# Design review of a minibinder against a Planctomycetota plasmid stabilization protein

Target, plasmid stabilization protein from Planctomycetota (possibly a single domain of it): MYTVRLKPQAQKFIEGQSKKVRRQLIQRIEALQEYPRPPASKCLDAHKKIYRVRSGNYRILYQIKDKELLVIVAKAGDRKDIYNNLKALLQSLSKG

Starting binder: LYEILSEFYDEVERLARGGWRAFVRSADRVADEFARRIRAERARRPSISDDEADEAIDDIDAVVALFKLHEGDPEEFLEILREVRRANQ

In silico complex, binder last:
Amino acid sequence: MYTVRLKPQAQKFIEGQSKKVRRQLIQRIEALQEYPRPPASKCLDAHKKIYRVRSGNYRILYQIKDKELLVIVAKAGDRKDIYNNLKALLQSLSKG
Amino acid sequence: LYEILSEFYDEVERLARGGWRAFVRSADRVADEFARRIRAERARRPSISDDEADEAIDDIDAVVALFKLHEGDPEEFLEILREVRRANQ
């Protein structure tokens, strides 16, 4: 069972949503604890293990760290906005 | 929808290998053309759900984002794209 952690950007986006949307997004994120690669997930970067899942009109970008049993939720957003500034996001995930 | 998406991936790989500078200028137009083809196919075949069409368009948008991330390094972009295609098959 994986531990899920949210990067500040993802947490701020989710907190900014209505109560119903927040619950929807959190439920999808919690499901990743048991199954971080559900059938509906898509790999965006196989080396860095970056994935995306959908929740309605929203997308959740996350990184899987299998050795640590950890899922890092890097970003959540609308489908048209989710890929903005992806370079900076991926740099923050792969570098210390 | 898979056939249209596969054509998109093939076209992107071809442009990255032989027409990188032209693709840099046209990436958004190429993505829009294939997104239009996805929407048209969904409209023509009622068995295709809105979710399936949206997922295919998301895949197109992700490839454009990967391209912009690796602009100026076509060999790295092609390696990552090939691995993403394999991982998602």
């Amino acid at each position: 069972m994986y531990t899920v952690r949210l990067k500040p950007q993802a947490q701020k986006f989710i907190e900014g949503q209505s109560k119903k949307v927040r619950r929807q997004l959190i439920q999808r994120i919690e499901a990743l604890q048991e199954y971080p690669r559900p059938p509906a997930s898509k790999c965006l970067d196989a080396h860095k293990k970056i994935y995306r899942v959908r929740s309605g009109n929203y997308r959740i970008l996350y990184q899987i760290k299998d050795k640590e049993l950890l899922v890092i939720v890097a970003k959540a957003g609308d489908r048209k906005d989710i890929y903005n500034n992806l370079k900076a996001l991926l740099q923050s995930l792969s570098k210390g | 929808l898979y056939e249209i998406l596969s054509e998109f991936y093939d076209e992107v790989e071809r442009l990255a290998r032989g027409g990188w500078r032209a693709f840099v200028r046209s990436a958004d137009r190429v993505a829009d053309e294939f997104a239009r083809r996805i929407r048209a196919e969904r409209a023509r075949r009622p068995s295709i759900s809105d979710d399936e069409a949206d997922e295919a368009i998301d895949d197109i948008d992700a490839v454009v984002a990967l391209f912009k991330l690796h602009e100026g390094d076509p060999e790295e972009f092609l390696e990552i794209l090939r691995e993403v295609r394999r991982a998602n098959q």

All structures and outcomes here were predicted by computer, and none was tested by experiment.

Variant 1. L69V was predicted to improve binding over the starting design. In the binder's third helix, L69 had rested against the target's K87 alone, whereas V69 also reached L86 and L90 of the same target helix. The shorter, branched side chain probably sat more snugly against these leucines. This variant became the running best.

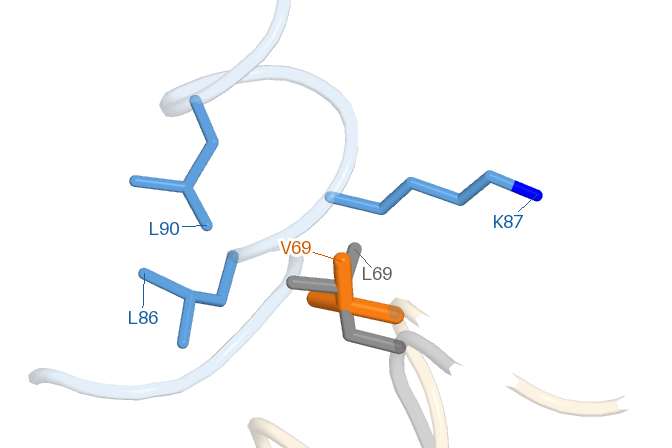
L69V beside the target's L86, K87 and L90, with the old side chain in gray, the new one in orange and the target's residues in blue. In every panel, a dashed line is a polar contact in that particular model; only those that persist from model to model count as bonds in the text.

Variant 2. E55W+E83L ranked level with the running best. In the third helix, E55 had formed salt bridges with the target's K42, R52 and R54, and W55 instead lay across those residues, A40 and S41. In the fourth helix, E83 had only grazed the target's A46 and H47, while L83 settled against H47. The binder's D54 gained a salt bridge to the target's R54, but its V84 lost contact with the target's L44. Broader packing may have offset the lost charge pairing. Neither mutation was kept.

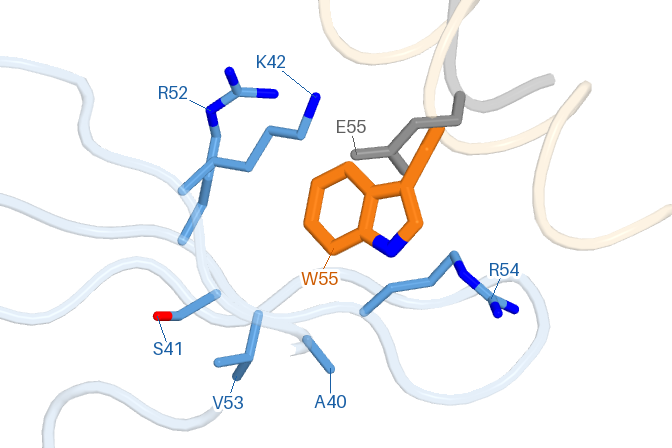
E55W with the target's A40, S41, K42, R52, V53 and R54.

Variant 3. D54E left computed binding essentially unchanged. The binder's D54, in the third helix, had been at the limit of contact with the target's R79, and the longer glutamate formed a salt bridge to it. An exposed ion pair may gain little over the same charges surrounded by water, which could explain the lack of benefit. D54 was retained.

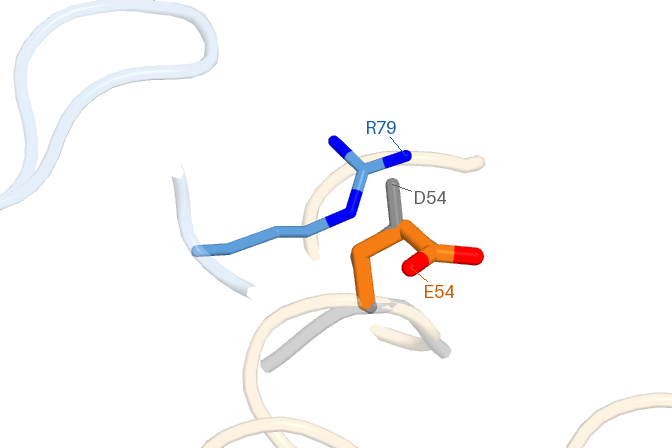
D54E and the target's R79.

Variant 4. With I80R+A87E, both in the fourth helix, the binder was more likely to bind, by the model. I80 had made no lasting contact with the target, and R80 only brushed its H47. E87 preserved the alanine's contact with the target's C43 and added a hydrogen bond to its Y51. That bond was a plausible source of the gain, but neither mutation was tested alone. Both entered the running best.

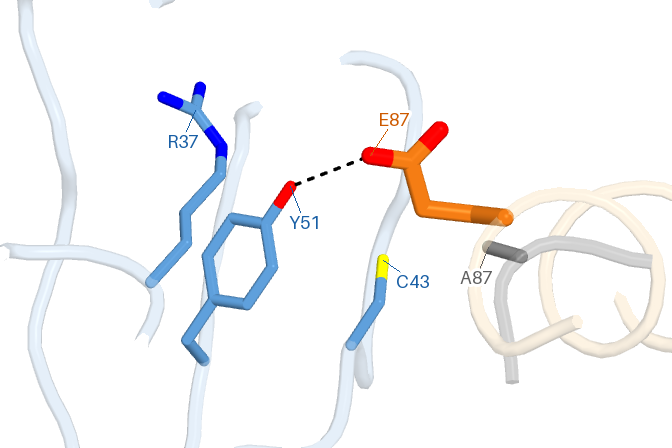
A87E with the target's R37, C43 and Y51.

Variant 5. D59M was predicted to stabilize the complex greatly. In the third helix, D59 had lain against the target's K42 and formed a salt bridge with it, and methionine kept only the packing. Nearby, the binder's E55 came to rest on the target's K42, D58 on the target's R54 and E83 on the target's A46, although E87 lost its hydrogen bond to the target's Y51.

Lysine has a long hydrocarbon stem beneath its charge. Methionine probably covered that stem without the cost of stripping water from a carboxylate, and may have eased repulsion among the binder's clustered acids. D59M was carried forward.

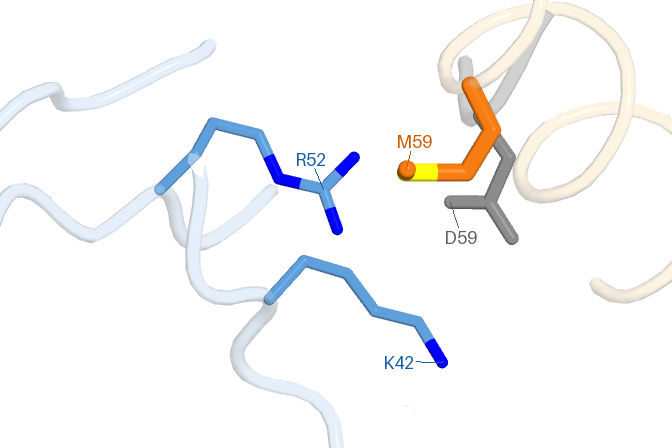
D59M with the target's K42 and R52.

Variant 6. Computed binding went down sharply with E55D+V69I. D55 kept the salt bridges to the target's R52 and R54 but lost the glutamate's packing against K42 and R54, and the binder's D58 also stopped resting on that arginine. I69 still met the target's L86 and K87 but no longer L90. Either loss of close fit could have been responsible, and both mutations were dropped.

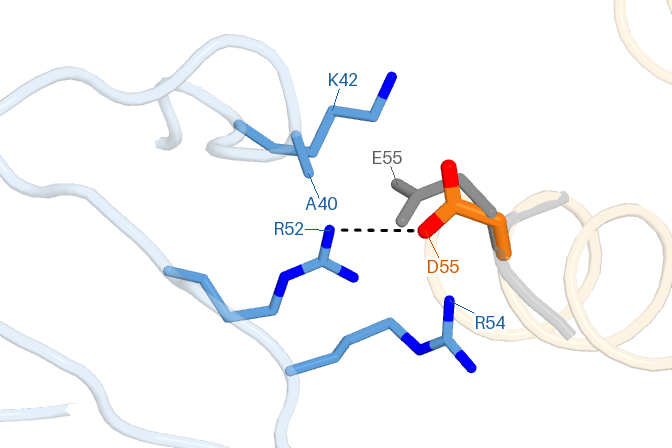
E55D with the target's A40, K42, R52 and R54.

Variant 7. D54N+E83N ranked far lower than the running best. By this stage the binder's D54 formed salt bridges with the target's R54, R59 and R79, whereas neutral N54 retained only a glancing contact with R79. N83 lost the glutamate's firm contact with the target's A46. The binder's E55 and D58 also gave up packing against the target's arginines. Removing a charge from this basic cluster was a likely cause, though the mutation at 83 may have contributed. Neither was kept.

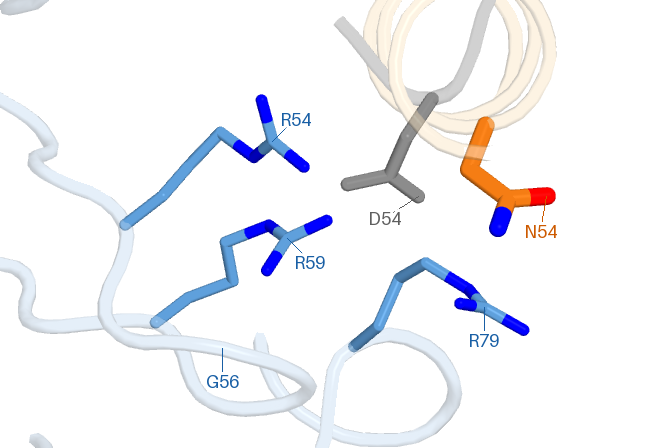
D54N with the target's R54, G56, R59 and R79.

Variant 8. D51N was predicted to impair binding. In the binder's third helix, the salt bridge from D51 to the target's R54 became a hydrogen bond, and the binder's D58 again lost its packing against that arginine. Since asparagine is nearly the same size as aspartate, the result suggested that the negative charge itself mattered. D51 stayed.

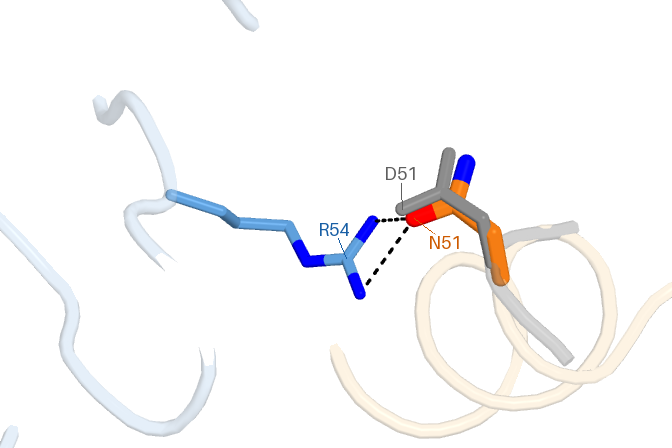
D51N and the target's R54.

Variant 9. D51N+A65T was much less likely to bind, by the model. The binder could not be placed on the target with confidence, so its new contacts were unknown. In the running best, D51 paired with the target's R54, and A65, further along the third helix, fitted against the target's Y83 and L86. D51N alone had cost less, which implied further harm from A65T, perhaps because a branched, polar side chain crowded a tight hydrophobic spot. The pair was discarded.

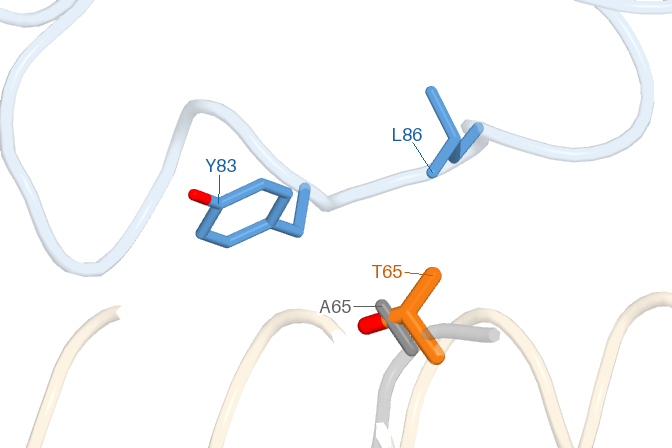
A65T with the target's Y83 and L86.

Variant 10. L66E+E87S was predicted to destabilize the complex severely. Here too the binder's placement was uncertain. L66, in the third helix, had touched the target's L86, and E87 had lain against its C43 and A46. A carboxylate facing leucine would be costly to bury, and serine would cover less surface than glutamate, but the two effects could not be separated. The running best was unchanged.

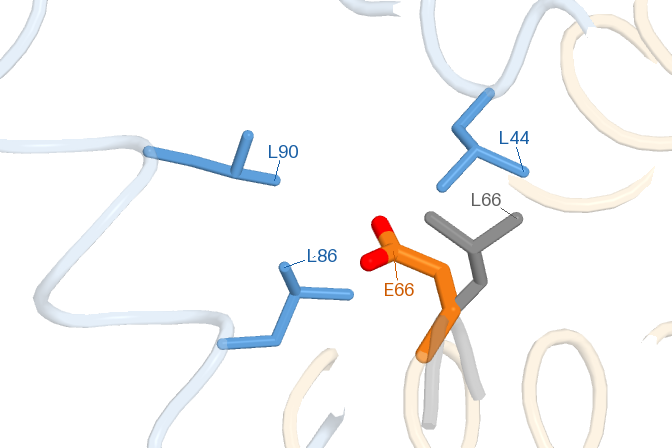
L66E, with the variant overlaid on the earlier design's pose, near the target's L44, L86 and L90.

Variant 11. I38V made no appreciable difference to predicted binding. The position lay in the binder's second helix, where neither side chain made lasting contact with the target. Removing a methyl group away from the interface was apparently tolerated, but the mutation was not adopted.

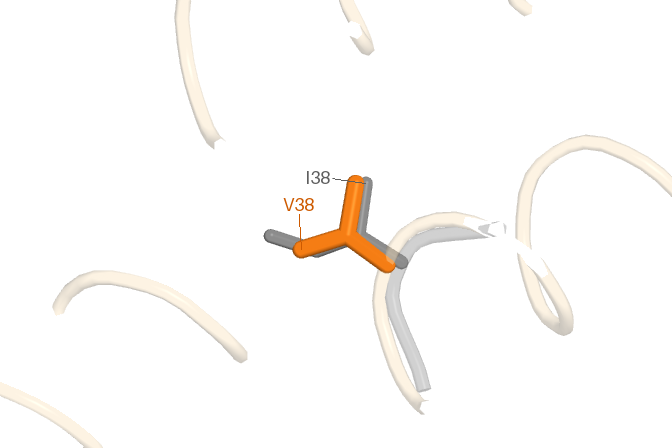
I38V, with no target residue near enough to be drawn.

Variant 12. A62V ranked neither higher nor lower to any clear degree. In the third helix, A62 had touched the target's Y83, and valine kept this contact while also reaching its L44. There seemed to be room for a slightly larger hydrophobic group, but the contacts did not explain why filling it brought no gain. A62 remained.

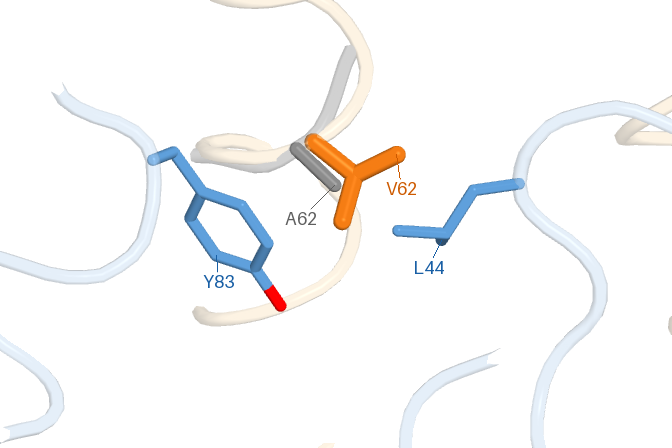
A62V with the target's L44 and Y83.

Variant 13. N88I was predicted to impair binding badly. Near the end of the fourth helix, N88 had nestled against the target's K42 and C43 and hydrogen-bonded to the C43 backbone. Isoleucine cannot form that bond with its side chain, and it made no persistent contact at all.

The binder's V84 and D58 also lost their packing against the target's L44 and R54, respectively. New contacts from E83 to the target's A46 backbone and from E87 to the target's K42 did not compensate. The amide probably anchored this helix to the target's strand, and N88 was retained.

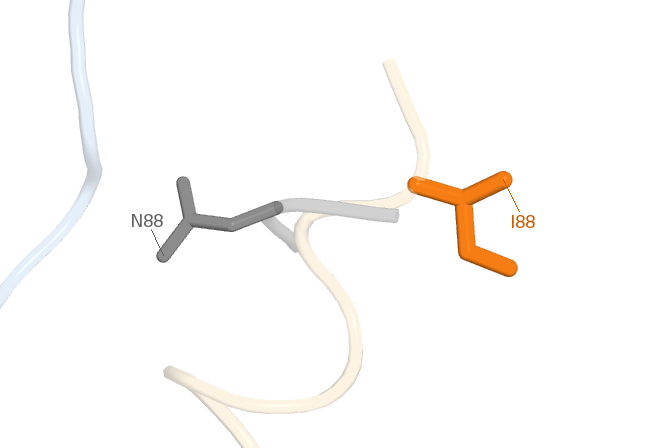
N88I, with the old binder overlaid on the new pose and no target residue near enough to be drawn.

Variant 14. Computed binding went up with I57M+R80S. In the third helix, I57 had made no consistent contact, and M57 only skimmed the target's R79. Neither arginine nor serine at 80 engaged the target, and the binder's E83 lost its packing against the target's A46. These contacts did not explain the gain, and neither mutation could be credited alone. The pair joined the running best.

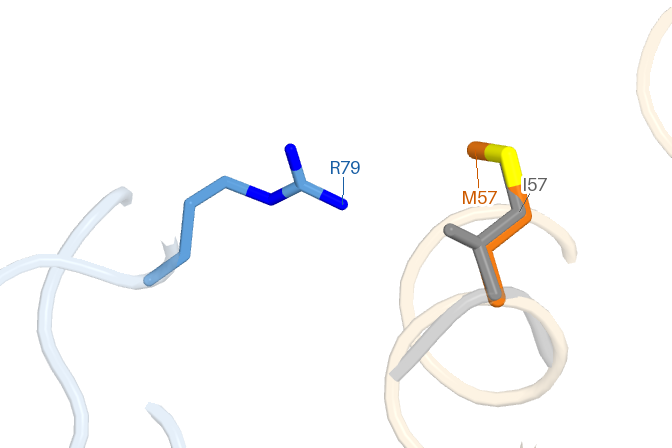
I57M and the target's R79.

Variant 15. By the model, E55A+D58E was far less likely to bind. No reliable arrangement of the complex emerged. E55 had combined salt bridges to the target's R52 and R54 with packing against K42 and R54. D58, one turn along the third helix, had paired with the target's R52 and R59, rested against R54, R59 and Y83, and hydrogen-bonded to Y83. Alanine removed both charge and reach at 55, while a longer acid at 58 may have overshot a closely fitted site. Either could have caused the loss, and neither was kept.

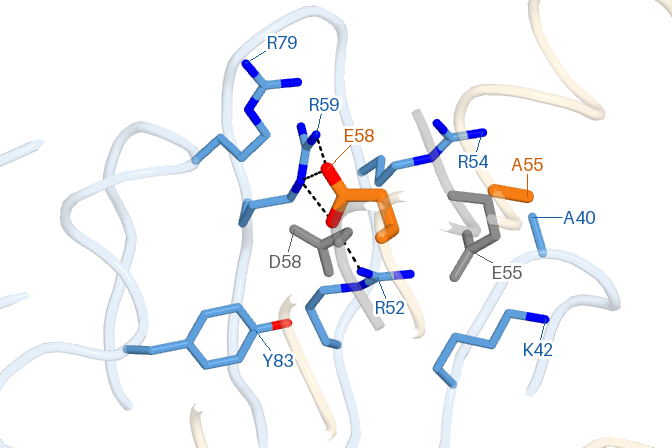
D58E and E55A with the target's A40, K42, R52, R54, R59, R79 and Y83.

Variant 16. E55D+L81V ranked much lower. Position 81, in the fourth helix, stayed clear of the target with either residue, though an effect on the binder's fold was possible. D55 formed salt bridges with the target's K42, R52 and R54, yet lost the glutamate's packing, and the binder's D58 again lost its packing against the target's R54.

E55D was never tested alone, but it accompanied a large drop with two different partners, whereas the variant containing E55W had held level. This suggested that reach and surface coverage mattered more at 55 than charge alone. Both mutations were dropped.

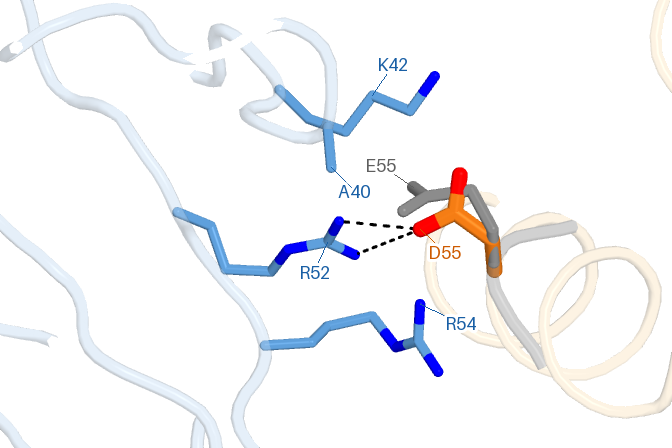
E55D beside the target's A40, K42, R52 and R54.

The best design overall was variant 14, which differed from the start by I57M+D59M+L69V+I80S+A87E. It ranked far higher than the starting design, and its interface was predicted with confidence.

Final binder: LYEILSEFYDEVERLARGGWRAFVRSADRVADEFARRIRAERARRPSISDDEADEAMDMIDAVVALFKVHEGDPEEFLESLREVRRENQ

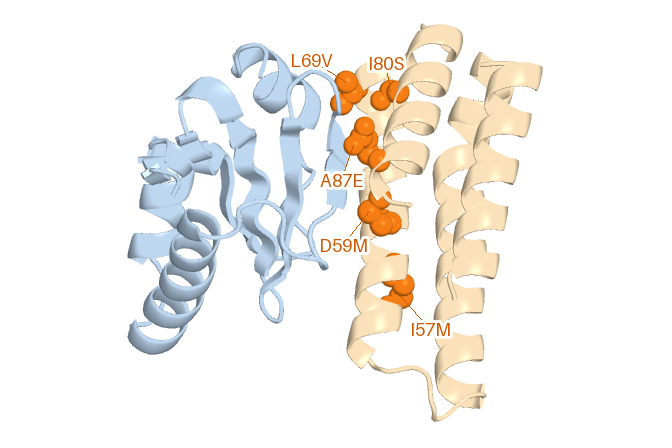
The whole final complex, with the target in pale blue, the binder in pale orange and the side chains that differ from the start as orange spheres.

The predictions favored a binder whose third helix met the target's R52, R54, R59 and R79 with acids at 51, 54, 55 and 58. Charge appeared to matter at 51 and probably at 54. Position 55 seemed to need a side chain long enough to lie against the target's K42 and R54, and aspartate at 58 linked the arginines to the target's Y83. At 59, methionine against the target's K42 was strongly preferred to another acid.

Further along that helix, the predictions favored compact hydrophobic residues facing the target's Y83, L86 and L90: alanine or valine at 62, alanine at 65 and valine at 69. In the fourth helix, the best design placed V84 against the target's L44 and E87 against its C43 and A46, with N88 supplying an apparently essential hydrogen bond to the C43 backbone.

The clearest changes to avoid were neutralizing D51 and replacing the N88 amide with a hydrophobic group. Paired mutations also argued, less directly, against neutralizing D54, shortening E55, lengthening D58, and putting polar or charged groups at 65 and 66. Extra contacts alone, as with D54E and A62V, did not improve predicted binding.